# Reading a minibinder's interface with a HAD-IA family hydrolase

A methionine sat near the end of the target chain, just ahead of two consecutive prolines. It belonged to a HAD-IA family hydrolase, the protein we will follow alongside an 85-residue minibinder.

Target: MDFLCQAIIFDVDGVLINSDPVAERHWRIWADRHGVDFEAILRIHHGRPTIETIRQVAPHVDAAKEAHIKETAEADDTNGLILYPGAKELLAGLPRDRWGVATSGTRRTVSLRFPHLGLPEPLVMVTADDVQRGKPAPDPYLLAAEQLGVAPTDCRLKMPPLG

Starting binder: MDVKEFYIKALGEFVEILIEQKVSPEEIKEVIKEIDEAVEEIEKNIKDEQEVKAKIKLKIIMRLMKVLDSNKDKPVAVIVEPPNN

Predicted structure:
Amino acid sequence: MDFLCQAIIFDVDGVLINSDPVAERHWRIWADRHGVDFEAILRIHHGRPTIETIRQVAPHVDAAKEAHIKETAEADDTNGLILYPGAKELLAGLPRDRWGVATSGTRRTVSLRFPHLGLPEPLVMVTADDVQRGKPAPDPYLLAAEQLGVAPTDCRLKMPPLG
Amino acid sequence: MDVKEFYIKALGEFVEILIEQKVSPEEIKEVIKEIDEAVEEIEKNIKDEQEVKAKIKLKIIMRLMKVLDSNKDKPVAVIVEPPNN
Repeated sequence: MDFLCQAIIFDVDGVLINSDPVAERHWRIWADRHGVDFEAILRIHHGRPTIETIRQVAPHVDAAKEAHIKETAEADDTNGLILYPGAKELLAGLPRDRWGVATSGTRRTVSLRFPHLGLPEPLVMVTADDVQRGKPAPDPYLLAAEQLGVAPTDCRLKMPPLG
Repeated sequence: MDVKEFYIKALGEFVEILIEQKVSPEEIKEVIKEIDEAVEEIEKNIKDEQEVKAKIKLKIIMRLMKVLDSNKDKPVAVIVEPPNN
């Protein structure tokens, strides 16, 4: 195993799993409930924390409370998840102890979605609940690297989508 | 994005990392040549374009780990993330 001194830390959404259909369904449900323009949400929500999107489109609501409600409902929903082509083969080709995931989602979300899509369970999984500062801060990646037994020097590989 | 376009973009990201990690230009050229040859072999043996792209992605990731291992004094965590936009 020529690679045992290195580790790979995967983001989940946008790398292994396309969860956009689930996220957009829950934005529509939320938008309808609060009388907010769904198209306004669609224009800005990608790559942005839920709480920030809510603050922008609905400054009259308690954004922290509403973000929690939406994210909780969304976490258990596996309908419409799309496995990115090749993600399963990629993970199967790596030693189990040399890769992990770092996600803005919860442990429950990953634990439900990975088996649902036929992905191997990560031995190292760092979630938003494991750190004080989530992505884009380096904290989740540093913790995952530590759990994989590697120094916290990193480099970032931004792979194009497969399809 | 067809296979050729996918490969060019993925290889570009790979090369940028090698430059940032101060891998010598001579080694970068050698590694690119090795990846080119592996990709030709993948395309000969596999007709499904999605499977070809996945195999190319895996090859690039595994080769990155190998070149970093030989060029760095200590382990490096490779973070795989979606493109910025």

Every structure and verdict here came from computation, with no affinity measured. The starting binder could not be placed reliably on the target. Each variant was built on the current lead and compared with it.

## 1. M62L/P83E

The interaction between the target and the M62L/P83E variant was predicted to benefit, making it the current lead. Binder E83, in the tail, hydrogen-bonded backbone to backbone with target M159. Proline lacks an amide hydrogen, so replacing it may have eased this pairing. L62, in helix 3, made no steady contact, though neither swap was tested alone.

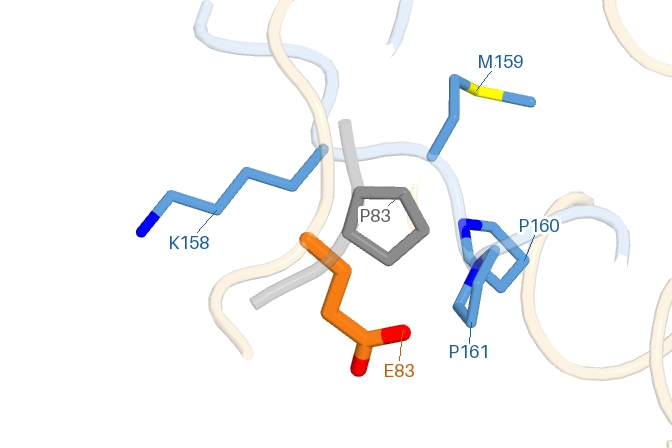
P83E beside target K158, M159, P160 and P161, with the old side chain gray, the new orange and target residues blue. These views use one predicted model apiece and draw its polar contacts as dashes; only those that persist from model to model count as bonds in the text.

## 2. L68W

Next we modeled L68W, which appeared to impair binding. The helix 3 leucine had rested against target Q6 and bonded to it through its backbone. With tryptophan, no reliable pose emerged, perhaps because the ring needed too much room.

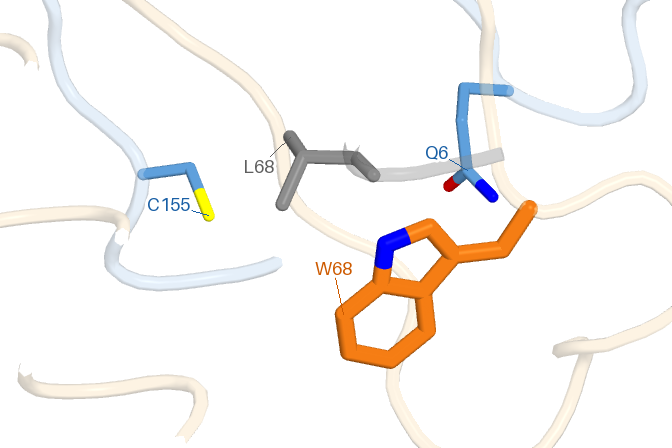
L68W laid onto the earlier pose, near target Q6 and C155.

## 3. F6Y/K57M/L58T

Incorporating F6Y/K57M/L58T boosted predicted affinity greatly, and all three were carried forward. Binder M57, in helix 3, gave up lysine's hydrogen bond to target V15 but lay against L157 as well as M159, plausible company for an uncharged chain. Binder Y6 still met target P160 and L162, and binder T58 still met target L90. Elsewhere, binder E81 gained a salt bridge with target K158. The credit remained shared.

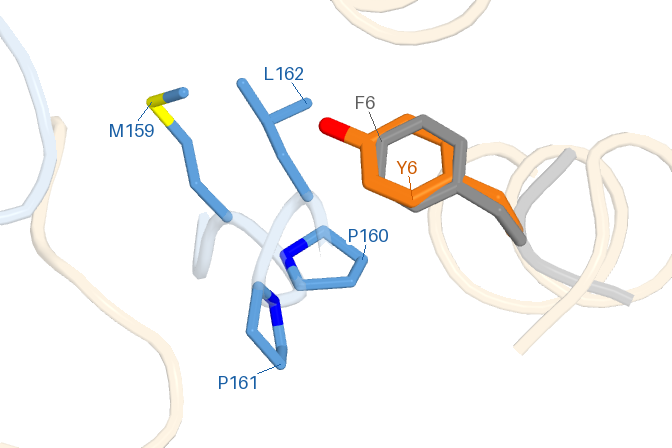
F6Y beside target M159, P160, P161 and L162.

## 4. I17M/A77F

In our computational screen, I17M/A77F was predicted to weaken binding sharply, and we kept the lead. M17, in helix 1, added contact with target R156. F77, in the binder's strand, reached many more residues, but its backbone pairing moved from target A151 to T153 and C155. The ring may have displaced the strand.

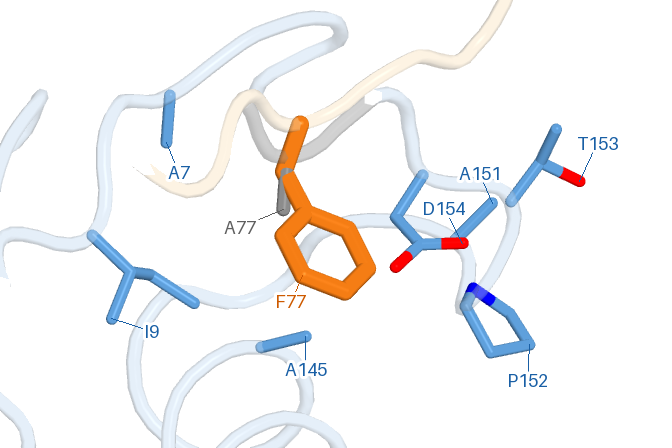
A77F among target A7, I9, A145 and A151 through D154.

## 5. A10Y/V76L/P82S

For A10Y/V76L/P82S, the computed verdict was strongly destabilizing. Binder Y10 spread from target P160 across L157 to M159, and binder L76 kept its backbone bonds. At the strand's end, S82 lost proline's contact with target D11. Losing that rigid ring may have mattered, but the contacts did not single out a cause.

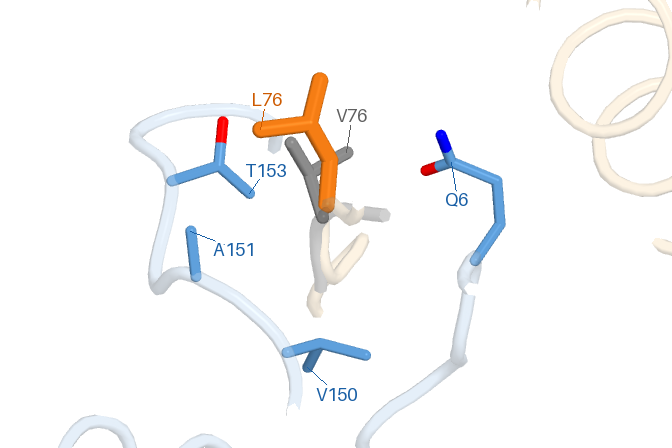
V76L near target Q6, V150, A151 and T153.

## 6. A54L/D69G

Bearing A54L/D69G, the binder was predicted to bind much less strongly. In helix 3, alanine had touched only target P85, whereas leucine pressed against Y84 through A87 and L162, possibly crowding them. Binder G69 meanwhile lost aspartate's hydrogen bonds to target C5 and Q6.

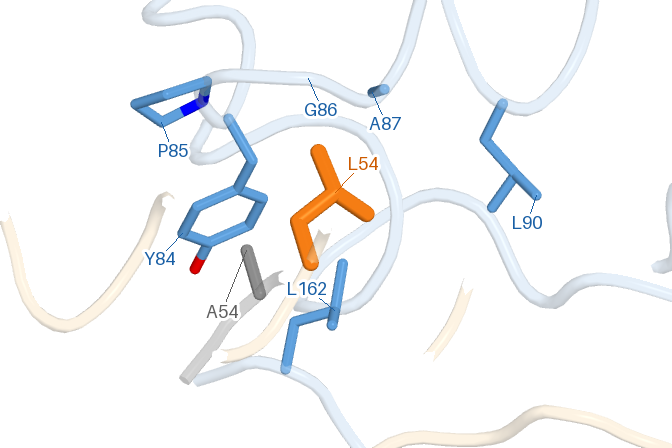
A54L beside target Y84 through A87, L90 and L162.

## 7. I79R/V80S

With I79R/V80S, the modeled interaction suffered severely. Binder I79 had paired with the backbone of target C155 and L157, and binder V80 with I9 and D11, tying the strand in on both sides. Neither replacement held a steady contact. Branched, greasy residues suit a buried strand; arginine and serine probably could not fill that role.

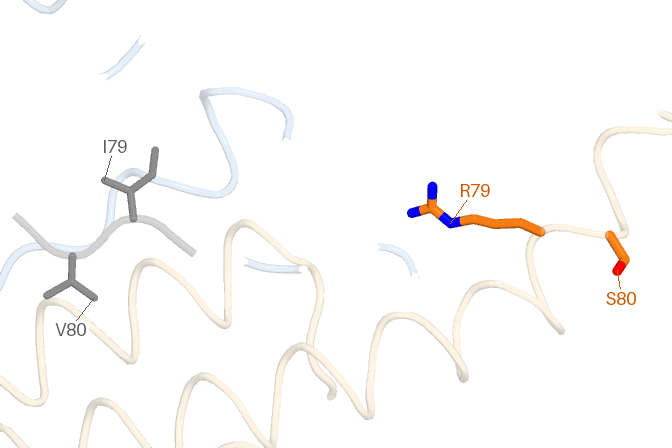
I79R/V80S with the old binder laid onto the new pose, and no target residue close enough to draw.

## 8. A54I/V78L

Modeling A54I/V78L suggested badly impaired binding. Binder L78 kept valine's bonds to target A7 and I9, while binder I54 added contacts with target Y84 and L162. Bulk at 54 was again a suspect, though leucine also favors strands less than valine does.

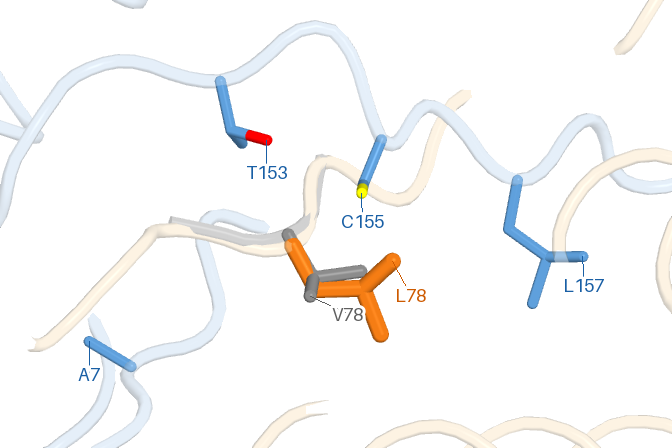
V78L near target A7, T153, C155 and L157.

## 9. Y6F/K53R/I61V

Incorporating Y6F/K53R/I61V reduced predicted affinity. Binder F6 stayed on the target's tail, and binder R53 preserved the hydrogen bond to target L162. The shorter V61, in helix 3, kept target L90 but no longer reached L157, perhaps leaving a gap. Binder E81 also lost its salt bridge with target K158.

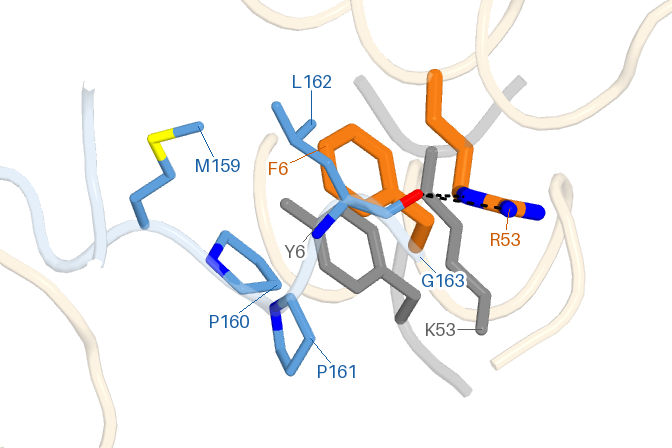
Y6F/K53R beside target M159 through G163.

## 10. A54G

In the screen, A54G was predicted to strengthen binding, and it became the current lead. Glycine only grazed target P85 and G86, yet binder T58 gained a hydrogen bond to the G86 backbone. Removing a methyl group probably let the helix settle closer, consistent with the poor showing of both variants carrying larger residues here.

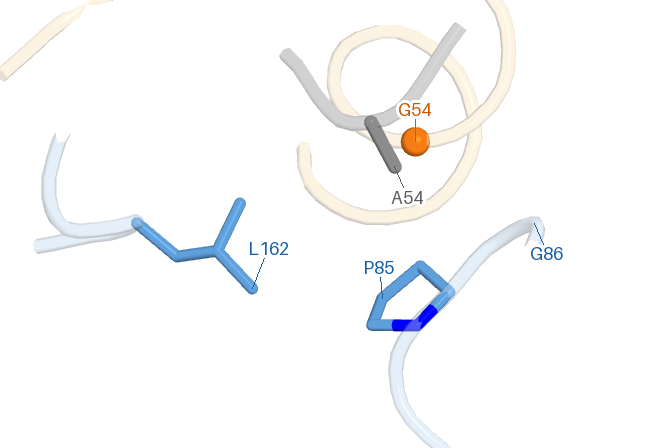
A54G beside target P85, G86 and L162.

## 11. Q21I/T58R/K66R

The computed verdict on Q21I/T58R/K66R was destabilizing. Binder positions 21 and 66 had little or no target contact, before or after. Binder R58 still touched target E89 and L90 but lost threonine's bond to G86, and binder K55 lost its salt bridge to E89. Arginine apparently made a poor substitute for the short hydroxyl side chain.

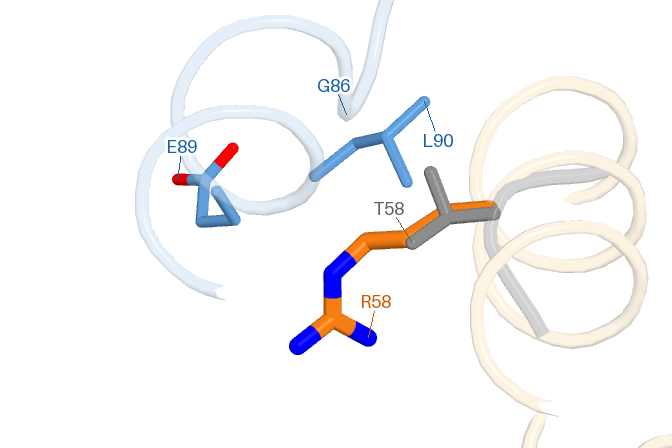
T58R beside target G86, E89 and L90.

## 12. M1I/T58F

Bearing M1I/T58F, the binder bound less strongly in the model. Its first residue now only brushed target P160 and P161. Binder F58 touched more of the target, including M159, but the G86 bond and the E89 salt bridge vanished again. Binder L62 also left target G93 and L94, suggesting the ring had shifted the helix.

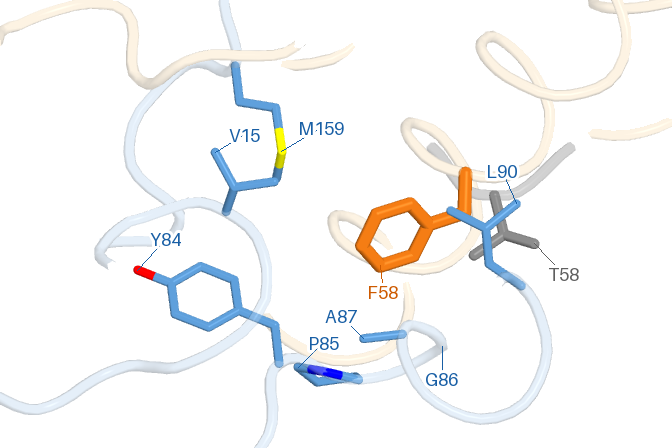
T58F among target V15, Y84 through A87, L90 and M159.

## 13. D69N/E83W

The predicted interaction was essentially unaffected by D69N/E83W, so the lead stayed. Binder N69 retained the hydrogen bond to target C5 and added one to F3. Binder W83 preserved the backbone pairing with target M159, which may have mattered more than its side chain.

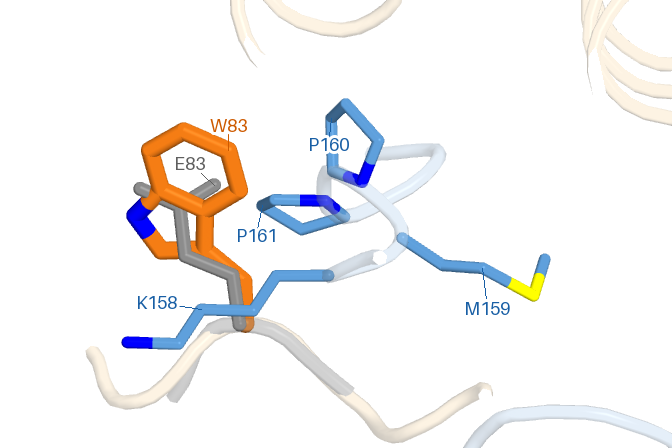
E83W beside target K158 through P161.

## 14. I17L/L68F

When we modeled I17L/L68F, binding appeared far weaker. Binder I17 had covered target C155 through L157, whereas leucine made no steady contact. Binder F68 still touched target Q6 but lost its backbone bond. Either could have been responsible, although this was the second setback involving a ring at 68.

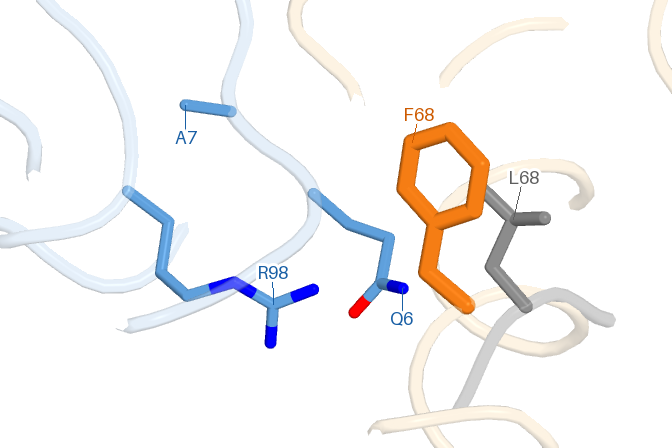
L68F near target Q6, A7 and R98, with the old binder laid onto the new pose.

## 15. V78W

Incorporating V78W cut predicted affinity steeply. Tryptophan kept the backbone bonds to target A7 and I9 and added contacts with Q6 and L157. However, binder A77 lost its bond to target T153, and binder I17 left target C155. The ring seemed to wedge its neighbors away.

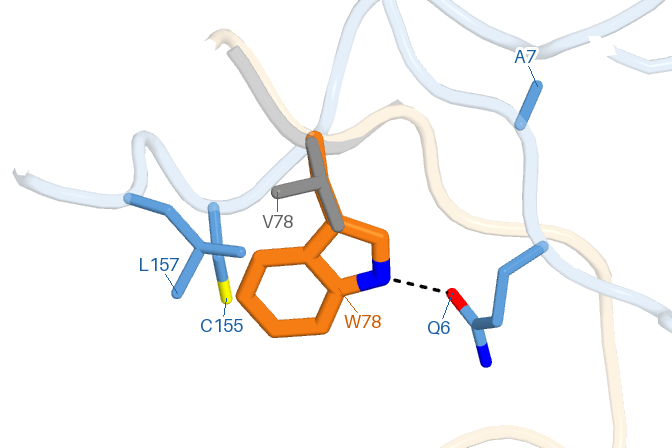
V78W among target Q6, A7, C155 and L157.

## 16. M1F/V78I

Our screen predicted M1F/V78I to weaken binding greatly. Binder F1 lost the target's two prolines. Binder I78 kept its backbone bonds, but binder I17 again left target C155. Even one extra carbon may have been too much at 78, though the other swap clouded that inference.

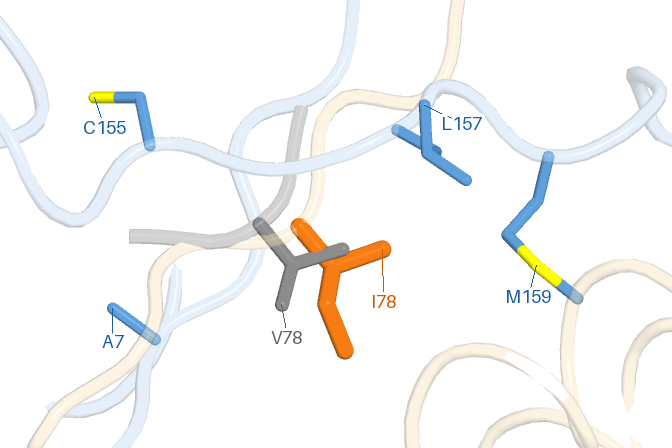
V78I near target A7, C155, L157 and M159.

## 17. M1A/I17Y

M1A/I17Y came out as strongly destabilizing in the calculation. Binder A1 no longer held target P160 and P161, and binder Y17 retained only target C155, losing R156 and L157. Both replacements plausibly fitted less well than the aliphatic chains before them.

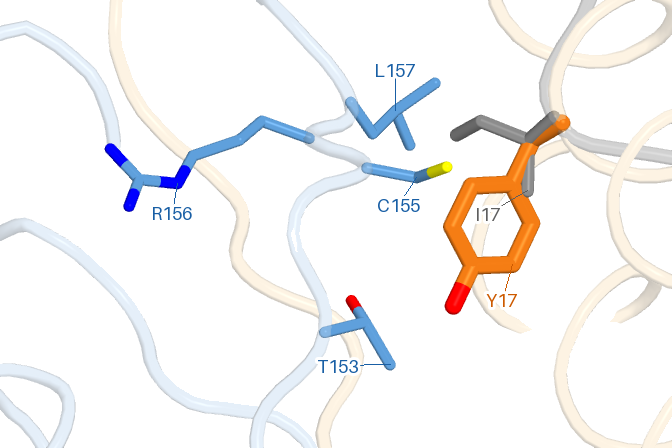
I17Y near target T153, C155, R156 and L157.

## 18. F14M/M65Y

Bearing F14M/M65Y, the binder was predicted to bind more strongly, and both swaps were kept. Position 14, in helix 1, went from grazing target L157 to no steady contact. Y65, in helix 3, kept target Q6 and I8, left A7 and reached L94, P95 and R98. A broad ring with a polar tip plausibly suited this mixed surface, though M14 may have contributed from within the binder.

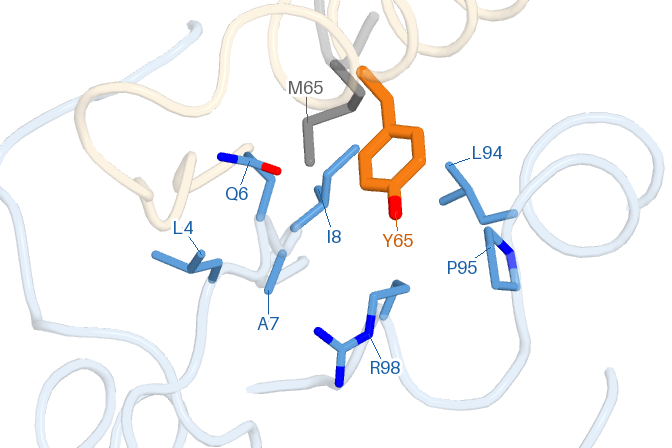
M65Y among target L4, Q6, A7, I8, L94, P95 and R98.

## What this target wanted

That variant was the overall best, with a confidently modeled interface and far better predicted binding than the start. It carried F6Y/F14M/A54G/K57M/L58T/M62L/M65Y/P83E.

Final binder: MDVKEYYIKALGEMVEILIEQKVSPEEIKEVIKEIDEAVEEIEKNIKDEQEVKGKIMTKIILRLYKVLDSNKDKPVAVIVEPENN

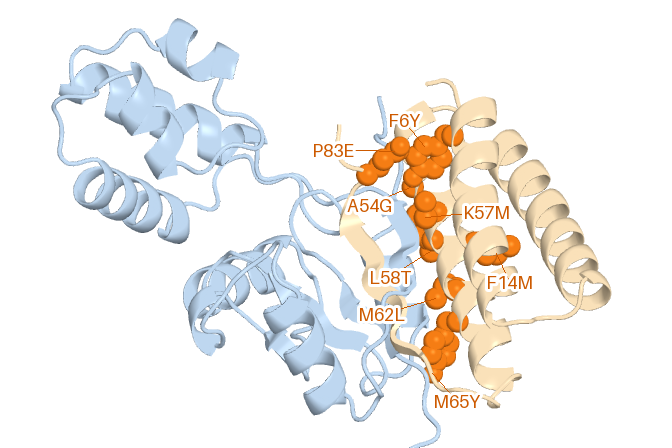
The final complex, with the target pale blue, the binder pale orange and side chains changed from the start as orange spheres.

The predictions favored a binder strand, residues 76 to 83, paired with target A7 to D11 on one side and C155 to M159 on the other. They preferred small A77, compact V78, hydrophobic I79 and V80, and P82, while E81 supplied a salt bridge to target R156. Position 83 tolerated glutamate or tryptophan.

In helix 3, they favored G54 and T58 against target P85 and G86, greasy M57, I61 and L62 over target M159, L157, L90 and L94, and Y65 reaching toward target R98. Binder M1 and Y6 covered the target's tail, and binder I17 lay on target C155 and L157. Many of these preferences rested on combined swaps.

The models argued against bulk at binder positions 54, 58, 68, 77 and 78, and against polar residues in the strand's center. Extra contacts often came with weaker predicted binding, especially when existing backbone bonds were lost.